# A minibinder against a bacterial DUF1844 protein

The starting design, an 84-residue minibinder, lays two helices against a mostly helical face of a bacterial DUF1844 domain-containing protein.

Target: MAADNTAKTIAASRELQKRVGTGEIDEKVVKKAQTVMDTNTVDFGPLARPYLTALTTAVAEARKVPGVMDKQTVETLSVPIMNLKANAATFNYSLISGLTGVVLTFIESHEKPGRKTLQVVELLNKTIMLLVARKMTGDGGEIGNALQKAFKDVCRWCIEKEA

Starting binder: MKYKKLSKKSKYEKILELYELVVKNKELSKKEKKVLLEAFEGLAEVYKDEEEFKNSSIKIEEKDGIITIYGYYKGKLVLKLKLN

A model of the two together, with the target as the first chain:
Amino acid sequence: MAADNTAKTIAASRELQKRVGTGEIDEKVVKKAQTVMDTNTVDFGPLARPYLTALTTAVAEARKVPGVMDKQTVETLSVPIMNLKANAATFNYSLISGLTGVVLTFIESHEKPGRKTLQVVELLNKTIMLLVARKMTGDGGEIGNALQKAFKDVCRWCIEKEA
Amino acid sequence: MKYKKLSKKSKYEKILELYELVVKNKELSKKEKKVLLEAFEGLAEVYKDEEEFKNSSIKIEEKDGIITIYGYYKGKLVLKLKLN
């Protein structure tokens, strides 16, 4: 078995295609893959970097235009955040997944996202960069919960300020 | 008659509570705590122009490997925490 090709940060779509292509899903292969994802603190950095870069670029571009962001601009922010959320959950970065979820819900419900919304998205981006750099996996326990509540509070405040 | 909360914490007070919570935590490493403290500074920056943050500050000093956090409100020291 070629561990480097099958074990870690290999694109999920390629692994799915291999399994479908063999016809029968071997329970040992599924169990091994699940164990690697559950117990392995695989370097999430390389996986996260394209989306963090895309988000940095999207924030910079959005900042050039004052006022309420149009739907296309909002989508350039939300797509990288959605990908970060999905990948973080897969690789045991539950706090990152929670924070991205909070901000996504806020973005999706906000009718007039403006400058303060951009500040919150930029804060999220920087926070994820820090969590990735320090390999802070898991949900962060009590503190992770408090951080998520703080992000919920600032998101709620942004909607009030930008109503 | 509508329900009213018995106490209402300012955004500044909530951020100071986050700092205290992180510093007191016994499961996180010093490096992990620094990450979270930096995130909380970012939250304060988002709020910086709000009336609640007028005349307030949070200062972080590192000396001899000890991080000390000072919270000031209206010129008065309201929080002092040490992270070893």

Binder helix 1 runs past target Ile143, Ala146 and Asp153. Helix 2 follows a largely hydrophobic strip from target Leu130 across Leu147 and Leu123 to Val154 and Trp157. All structures and effects on binding here are a model's predictions, not measurements. Each variant is compared with the baseline, the best design up to that point.

## Helix 2 and the flanking loops

The first variant has aspartate in place of Asn25, tyrosine in place of Phe40 and leucine in place of Gly42, which respectively touch target Ile143, rest on Leu147 and graze Leu123. The combination is likely a major setback. Binder Leu42 reaches target Leu123 and Lys126, and Tyr40 hydrogen-bonds to the target backbone, but Asp25 sits near target Glu142. Charge repulsion or a buried hydroxyl may be responsible.

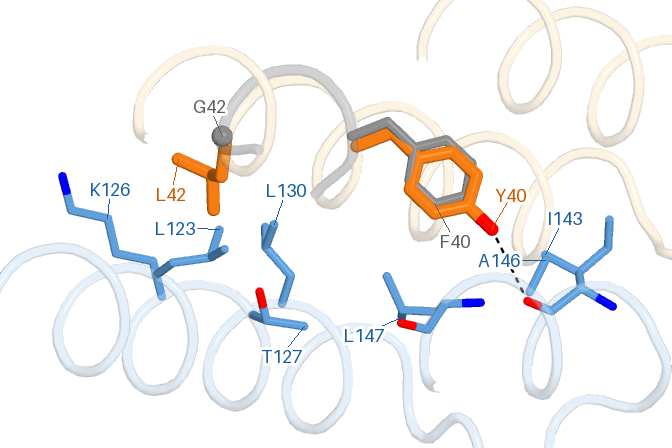
Tyrosine at 40 and leucine at 42 near target Leu123, Lys126, Ile143 and Leu147, with old side chains gray, new ones orange and target residues blue. Dashes in these pictures mark polar contacts in a single prediction; some don't hold up in repeat predictions, and the text doesn't count them.

Next come phenylalanine in place of Leu28, tyrosine in place of Phe40 and alanine in place of Val46. On the target, Leu28 touches Met136 and Ile143, Phe40 touches Leu147, and Val46 touches Gln119, Leu123 and Trp157. With these mutations, the binder's hold is predicted to loosen sharply. The model cannot place this variant reliably, so contacts offer no explanation.

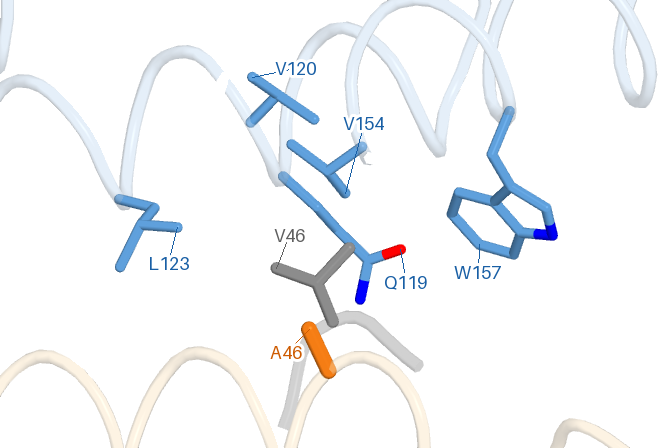
Alanine at 46, laid onto the earlier pose, near target Gln119, Leu123 and Trp157.

Another variant has arginine in place of Val22, which contacts target Ile143, and aspartate in place of Glu50, which lies on target Trp157 and pairs with Lys161. For this binder, the pair greatly hinders predicted binding. The pose shifts, Asp50 hydrogen-bonds to Trp157 but loses the salt bridge, and Arg22 leaves Ile143. Giving up that hydrophobic contact may be costly.

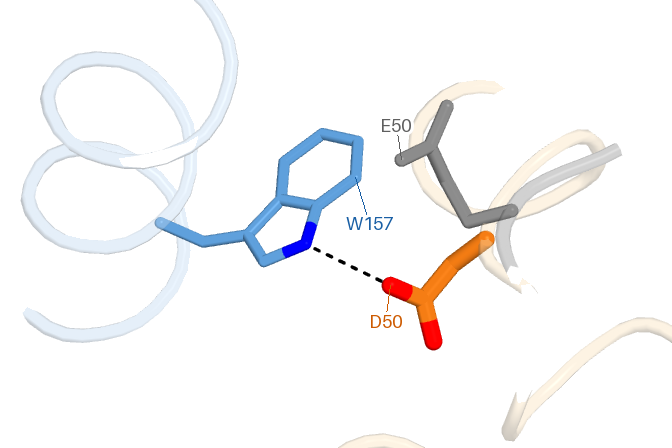
Aspartate at 50 beside target Trp157, with the old binder laid onto the new pose.

Tyrosine in place of Phe40 returns with methionine in place of Leu43. Phe40 rests on target Leu147, and Leu43 on Leu123 and Val154. From what the model says, these mutations likely diminish binding severely. Met43 trades Val154 for target Ala150 and Phe151, while Tyr40 stays on Leu147. Every variant with Tyr40 fares badly, suggesting its hydroxyl suits this nonpolar patch poorly, though it is never tested alone.

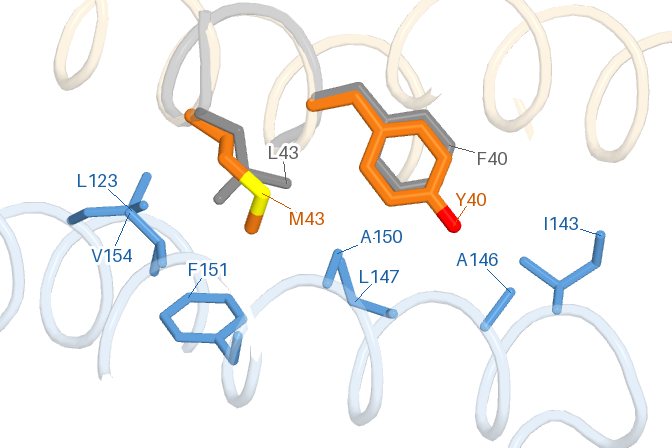
Methionine at 43 and tyrosine at 40 near target Leu123, Leu147, Ala150 and Phe151.

## Around target Val154 and Trp157

Binder Tyr47 lies against target Val154 and Trp157 and hydrogen-bonds to the Val154 backbone, while binder Asp49 has no lasting contact. All told, the variant with histidine in place of Tyr47 and leucine in place of Asp49 is predicted to bind far more weakly. No dependable pose emerges, leaving the cause open.

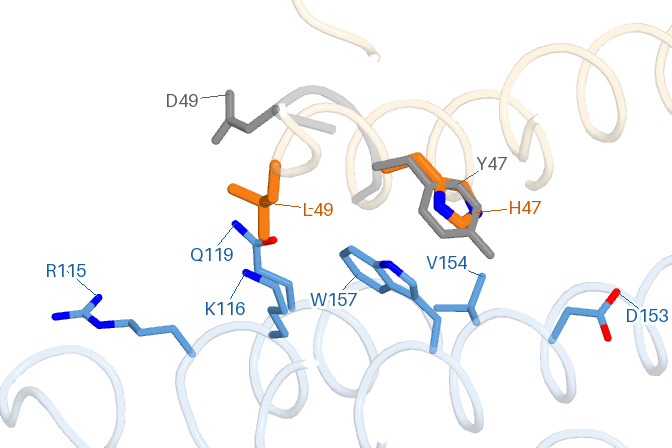
Histidine at 47 and leucine at 49 near target Lys116, Val154 and Trp157.

The following variant has glutamine in place of that same Tyr47 and serine in place of Asn25, a neighbor of target Ile143. Its predicted association is strongly disfavored relative to the baseline. Gln47 keeps both of the tyrosine's partners without the hydrogen bond, Ser25 only brushes Ile143, and binder Leu18 loses target Ala146. Several small losses may add up.

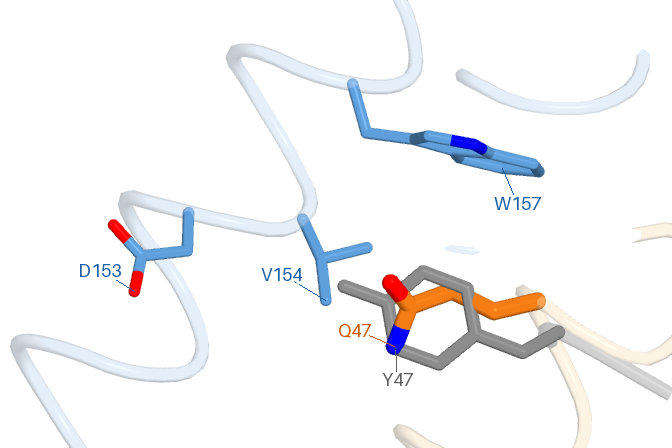
Glutamine at 47 beside target Val154 and Trp157.

Binder Leu18 touches target Ala146, and Val46 sits among target Gln119, Leu123 and Trp157. Tyrosine in place of Leu18 with isoleucine in place of Val46 is likely an improvement. Tyr18 extends to target Ala150, and Ile46 adds Val120 and Val154. Both larger side chains plausibly fill spare room over nonpolar surface, and this variant becomes the baseline.

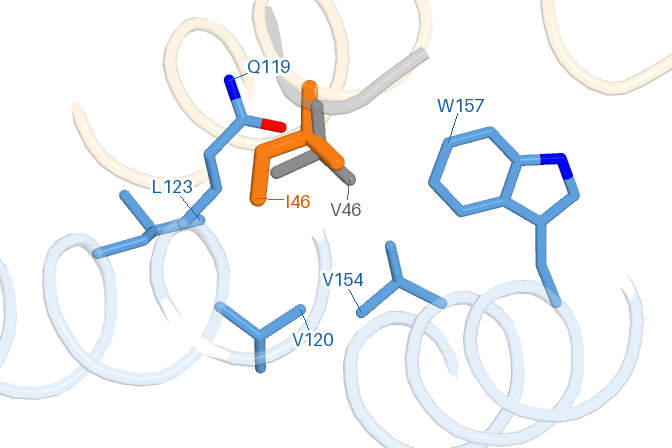
Isoleucine at 46 among target Gln119, Val120, Leu123, Val154 and Trp157, with the old binder laid onto the new pose.

Glutamate in place of the newly seated Ile46 comes with glutamate in place of Ser57, which has no steady target partner. With both present, the modelled hold loosens greatly. The pose shifts, and Glu46 forms a salt bridge with target Arg115 but abandons Val120, Leu123, Val154 and Trp157. An ion pair apparently cannot repay the lost packing.

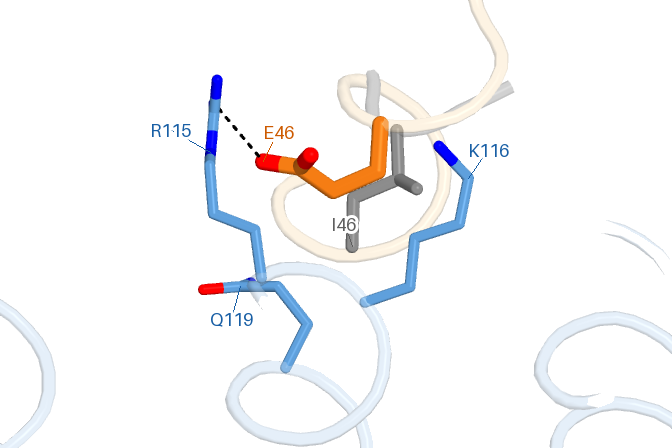
Glutamate at 46 near target Arg115, Lys116 and Gln119, with the old binder laid onto the new pose.

Glutamine in place of Ile46 alters the same site, alongside isoleucine in place of Ala39, which touches target Leu147, and asparagine in place of the non-contacting Glu41. For this binder, the set is predicted to be about binding-neutral. In a shifted pose, Gln46 hydrogen-bonds to target Gln119 and Lys116 while retaining Val154 and Trp157, and Ile39 meets target Lys126 and Thr127. Gains and losses may cancel, and the baseline stays.

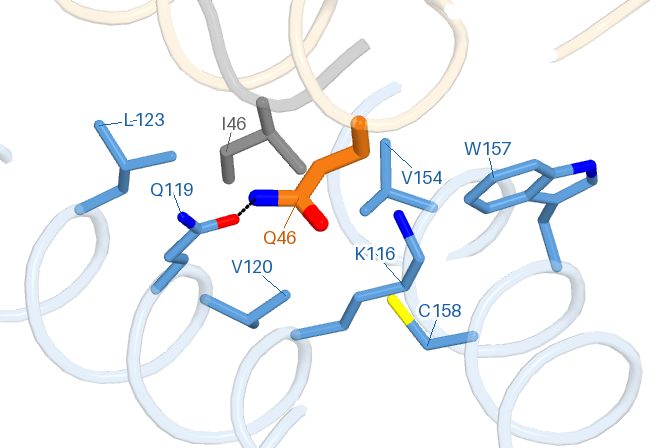
Glutamine at 46 near target Lys116, Gln119, Val154 and Trp157.

## Helix 1 and the edges of the interface

One variant has alanine in place of Leu21, which covers target Glu142 and Ile143, and phenylalanine in place of Ala39, beside target Leu147. The model suggests that this diminishes binding greatly. Ala21 loses contact, and although Phe39 reaches target Leu123, Thr127, Leu147 and Phe151, binder Val35, Leu36 and Phe40 each lose a partner. The ring may crowd its neighbors while the alanine leaves a gap.

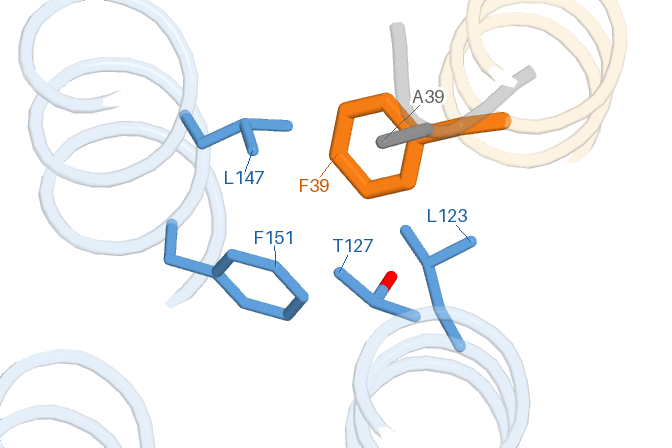
Phenylalanine at 39 among target Leu123, Thr127, Leu147 and Phe151.

Glutamine in place of Lys14, the salt-bridge partner of target Asp153, is paired with aspartate in place of Glu62, which makes no steady contact. Overall, the variant is expected to bind about as well as the baseline, which is retained. Gln14 only skims Asp153, so the bridge seems dispensable.

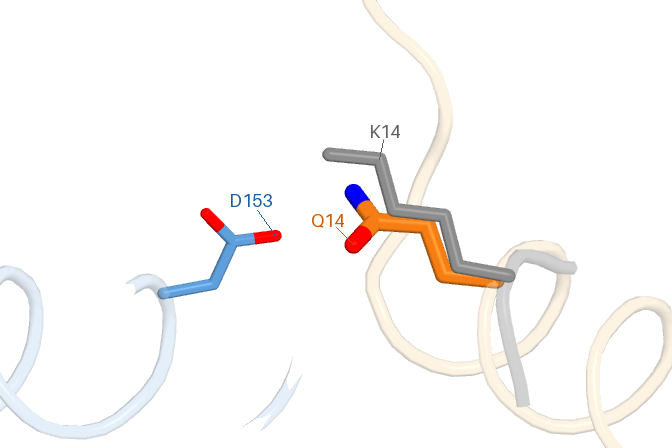
Glutamine at 14 beside target Asp153.

Binder Lys31 lies against the similarly charged target Arg134, while binder Lys59 has no stable contact. For the binder carrying glutamate in place of Lys31 and proline in place of Lys59, predicted association is favored over the baseline. Glu31 still touches Arg134, without a salt bridge. Relief of repulsion is a plausible reason, though proline may also stiffen its loop. Both mutations carry forward.

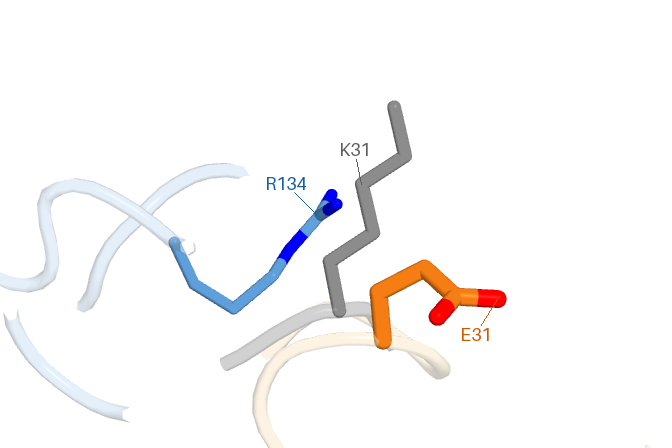
Glutamate at 31 beside target Arg134.

Tyrosine in place of the non-contacting Ile15 now joins glutamine in place of Tyr47 and aspartate in place of Glu50. Tyr47 contacts target Val154 and Trp157, and Glu50 contacts Trp157 and Lys161. The trio is likely an improvement, and becomes the baseline. Tyr15 grazes target Ala150, Gln47 and Asp50 stay on Trp157, and a shift in pose brings binder Glu27 and Leu28 onto target Arg134. Gln47 and Asp50 each appeared in a much poorer variant, so their value probably depends on the surrounding mutations.

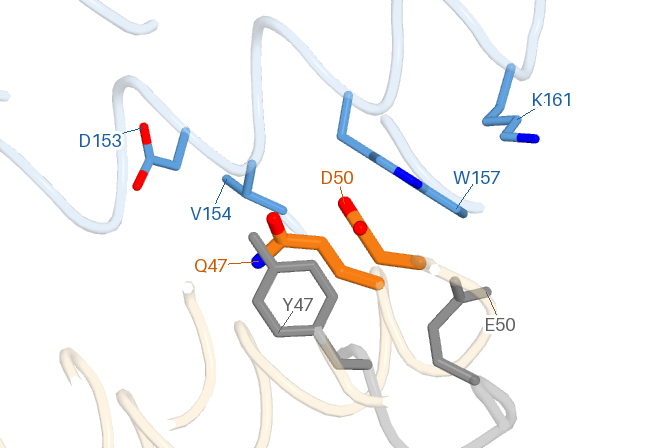
Glutamine at 47 and aspartate at 50 near target Val154, Trp157 and Lys161.

Methionine in place of Leu21, valine in place of Ala39 and leucine in place of Gly42 come next. Leu21 now touches target Glu142, while Ala39 and Gly42 skim target Leu123. With these present, the predicted hold loosens. Met21 adds target Ile143 and Ala146, Val39 meets Thr127 and Leu147, and Leu42 meets Leu123 and Lys126. However, binder Glu27 and Leu28 leave Arg134, so the added bulk may displace a better pose.

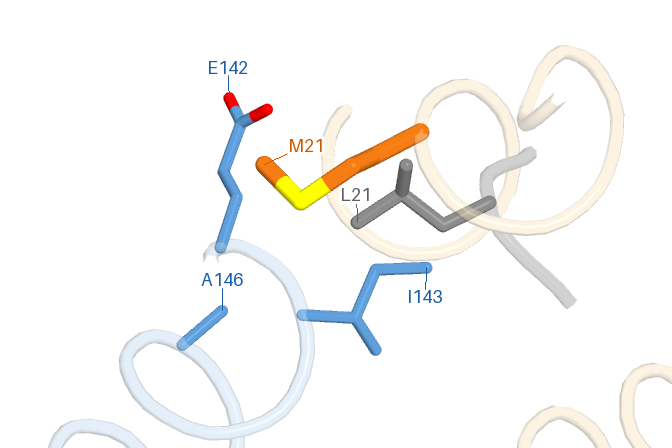
Methionine at 21 near target Glu142, Ile143 and Ala146.

A further variant has glutamate in place of Lys14, histidine in place of Tyr18 and alanine in place of Glu32. Lys14 pairs with target Asp153, Tyr18 covers Ala146 and Ala150, and Glu32 touches Leu130 and pairs with Arg134. For this binder, the set hinders predicted binding. Glu14 faces the like-charged Asp153, His18 loses Ala150, and Ala32 touches target Met136 but cannot pair with Arg134. Any of these could contribute.

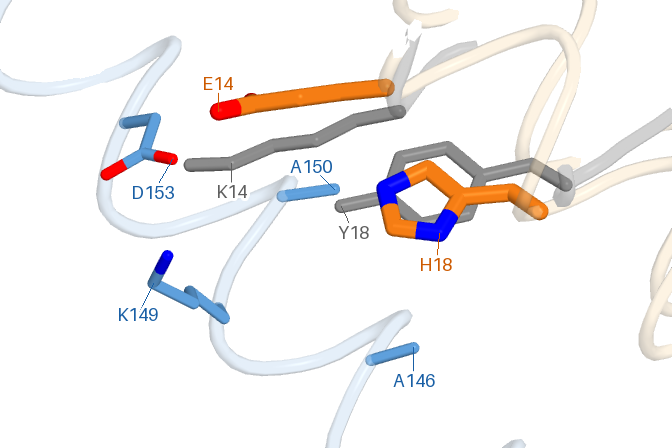
Histidine at 18 and glutamate at 14 near target Ala146, Ala150 and Asp153.

## What the target wants

The best design carries Tyr15, Tyr18, Glu31, Ile46, Gln47, Asp50 and Pro59. It has a confidently modelled interface and is predicted to bind far better than the start.

Final binder: MKYKKLSKKSKYEKYLEYYELVVKNKELSKEEKKVLLEAFEGLAEIQKDDEEFKNSSIPIEEKDGIITIYGYYKGKLVLKLKLN

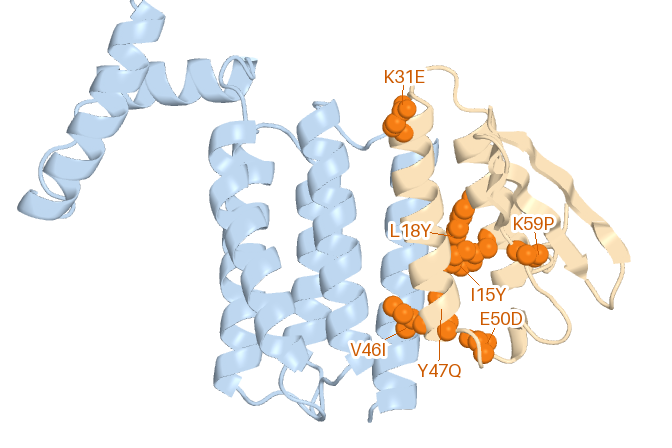
The final complex, with the target pale blue, the binder pale orange and side chains that differ from the start as orange spheres.

The predictions favor a hydrophobic center, with binder Leu36, Phe40 and Leu43 covering the strip around target Leu147 and Leu123. They also favor tyrosine at binder position 18, over target Ala146 and Ala150, and isoleucine at 46, against target Val120 and Val154, although glutamine there is tolerated in one combination.

At the edges, they favor acidic binder residues at 31 and 32 near target Arg134, and lysine or glutamine at 14 opposite target Asp153. Binder Gln47 and Asp50 suit target Trp157 in the final context.

The predictions argue against tyrosine at binder position 40, leucine at 42, phenylalanine at 39, alanine or glutamate at 46, and acids facing target Glu142 or Asp153. Each was tested alongside other mutations, so these cautions remain inferences.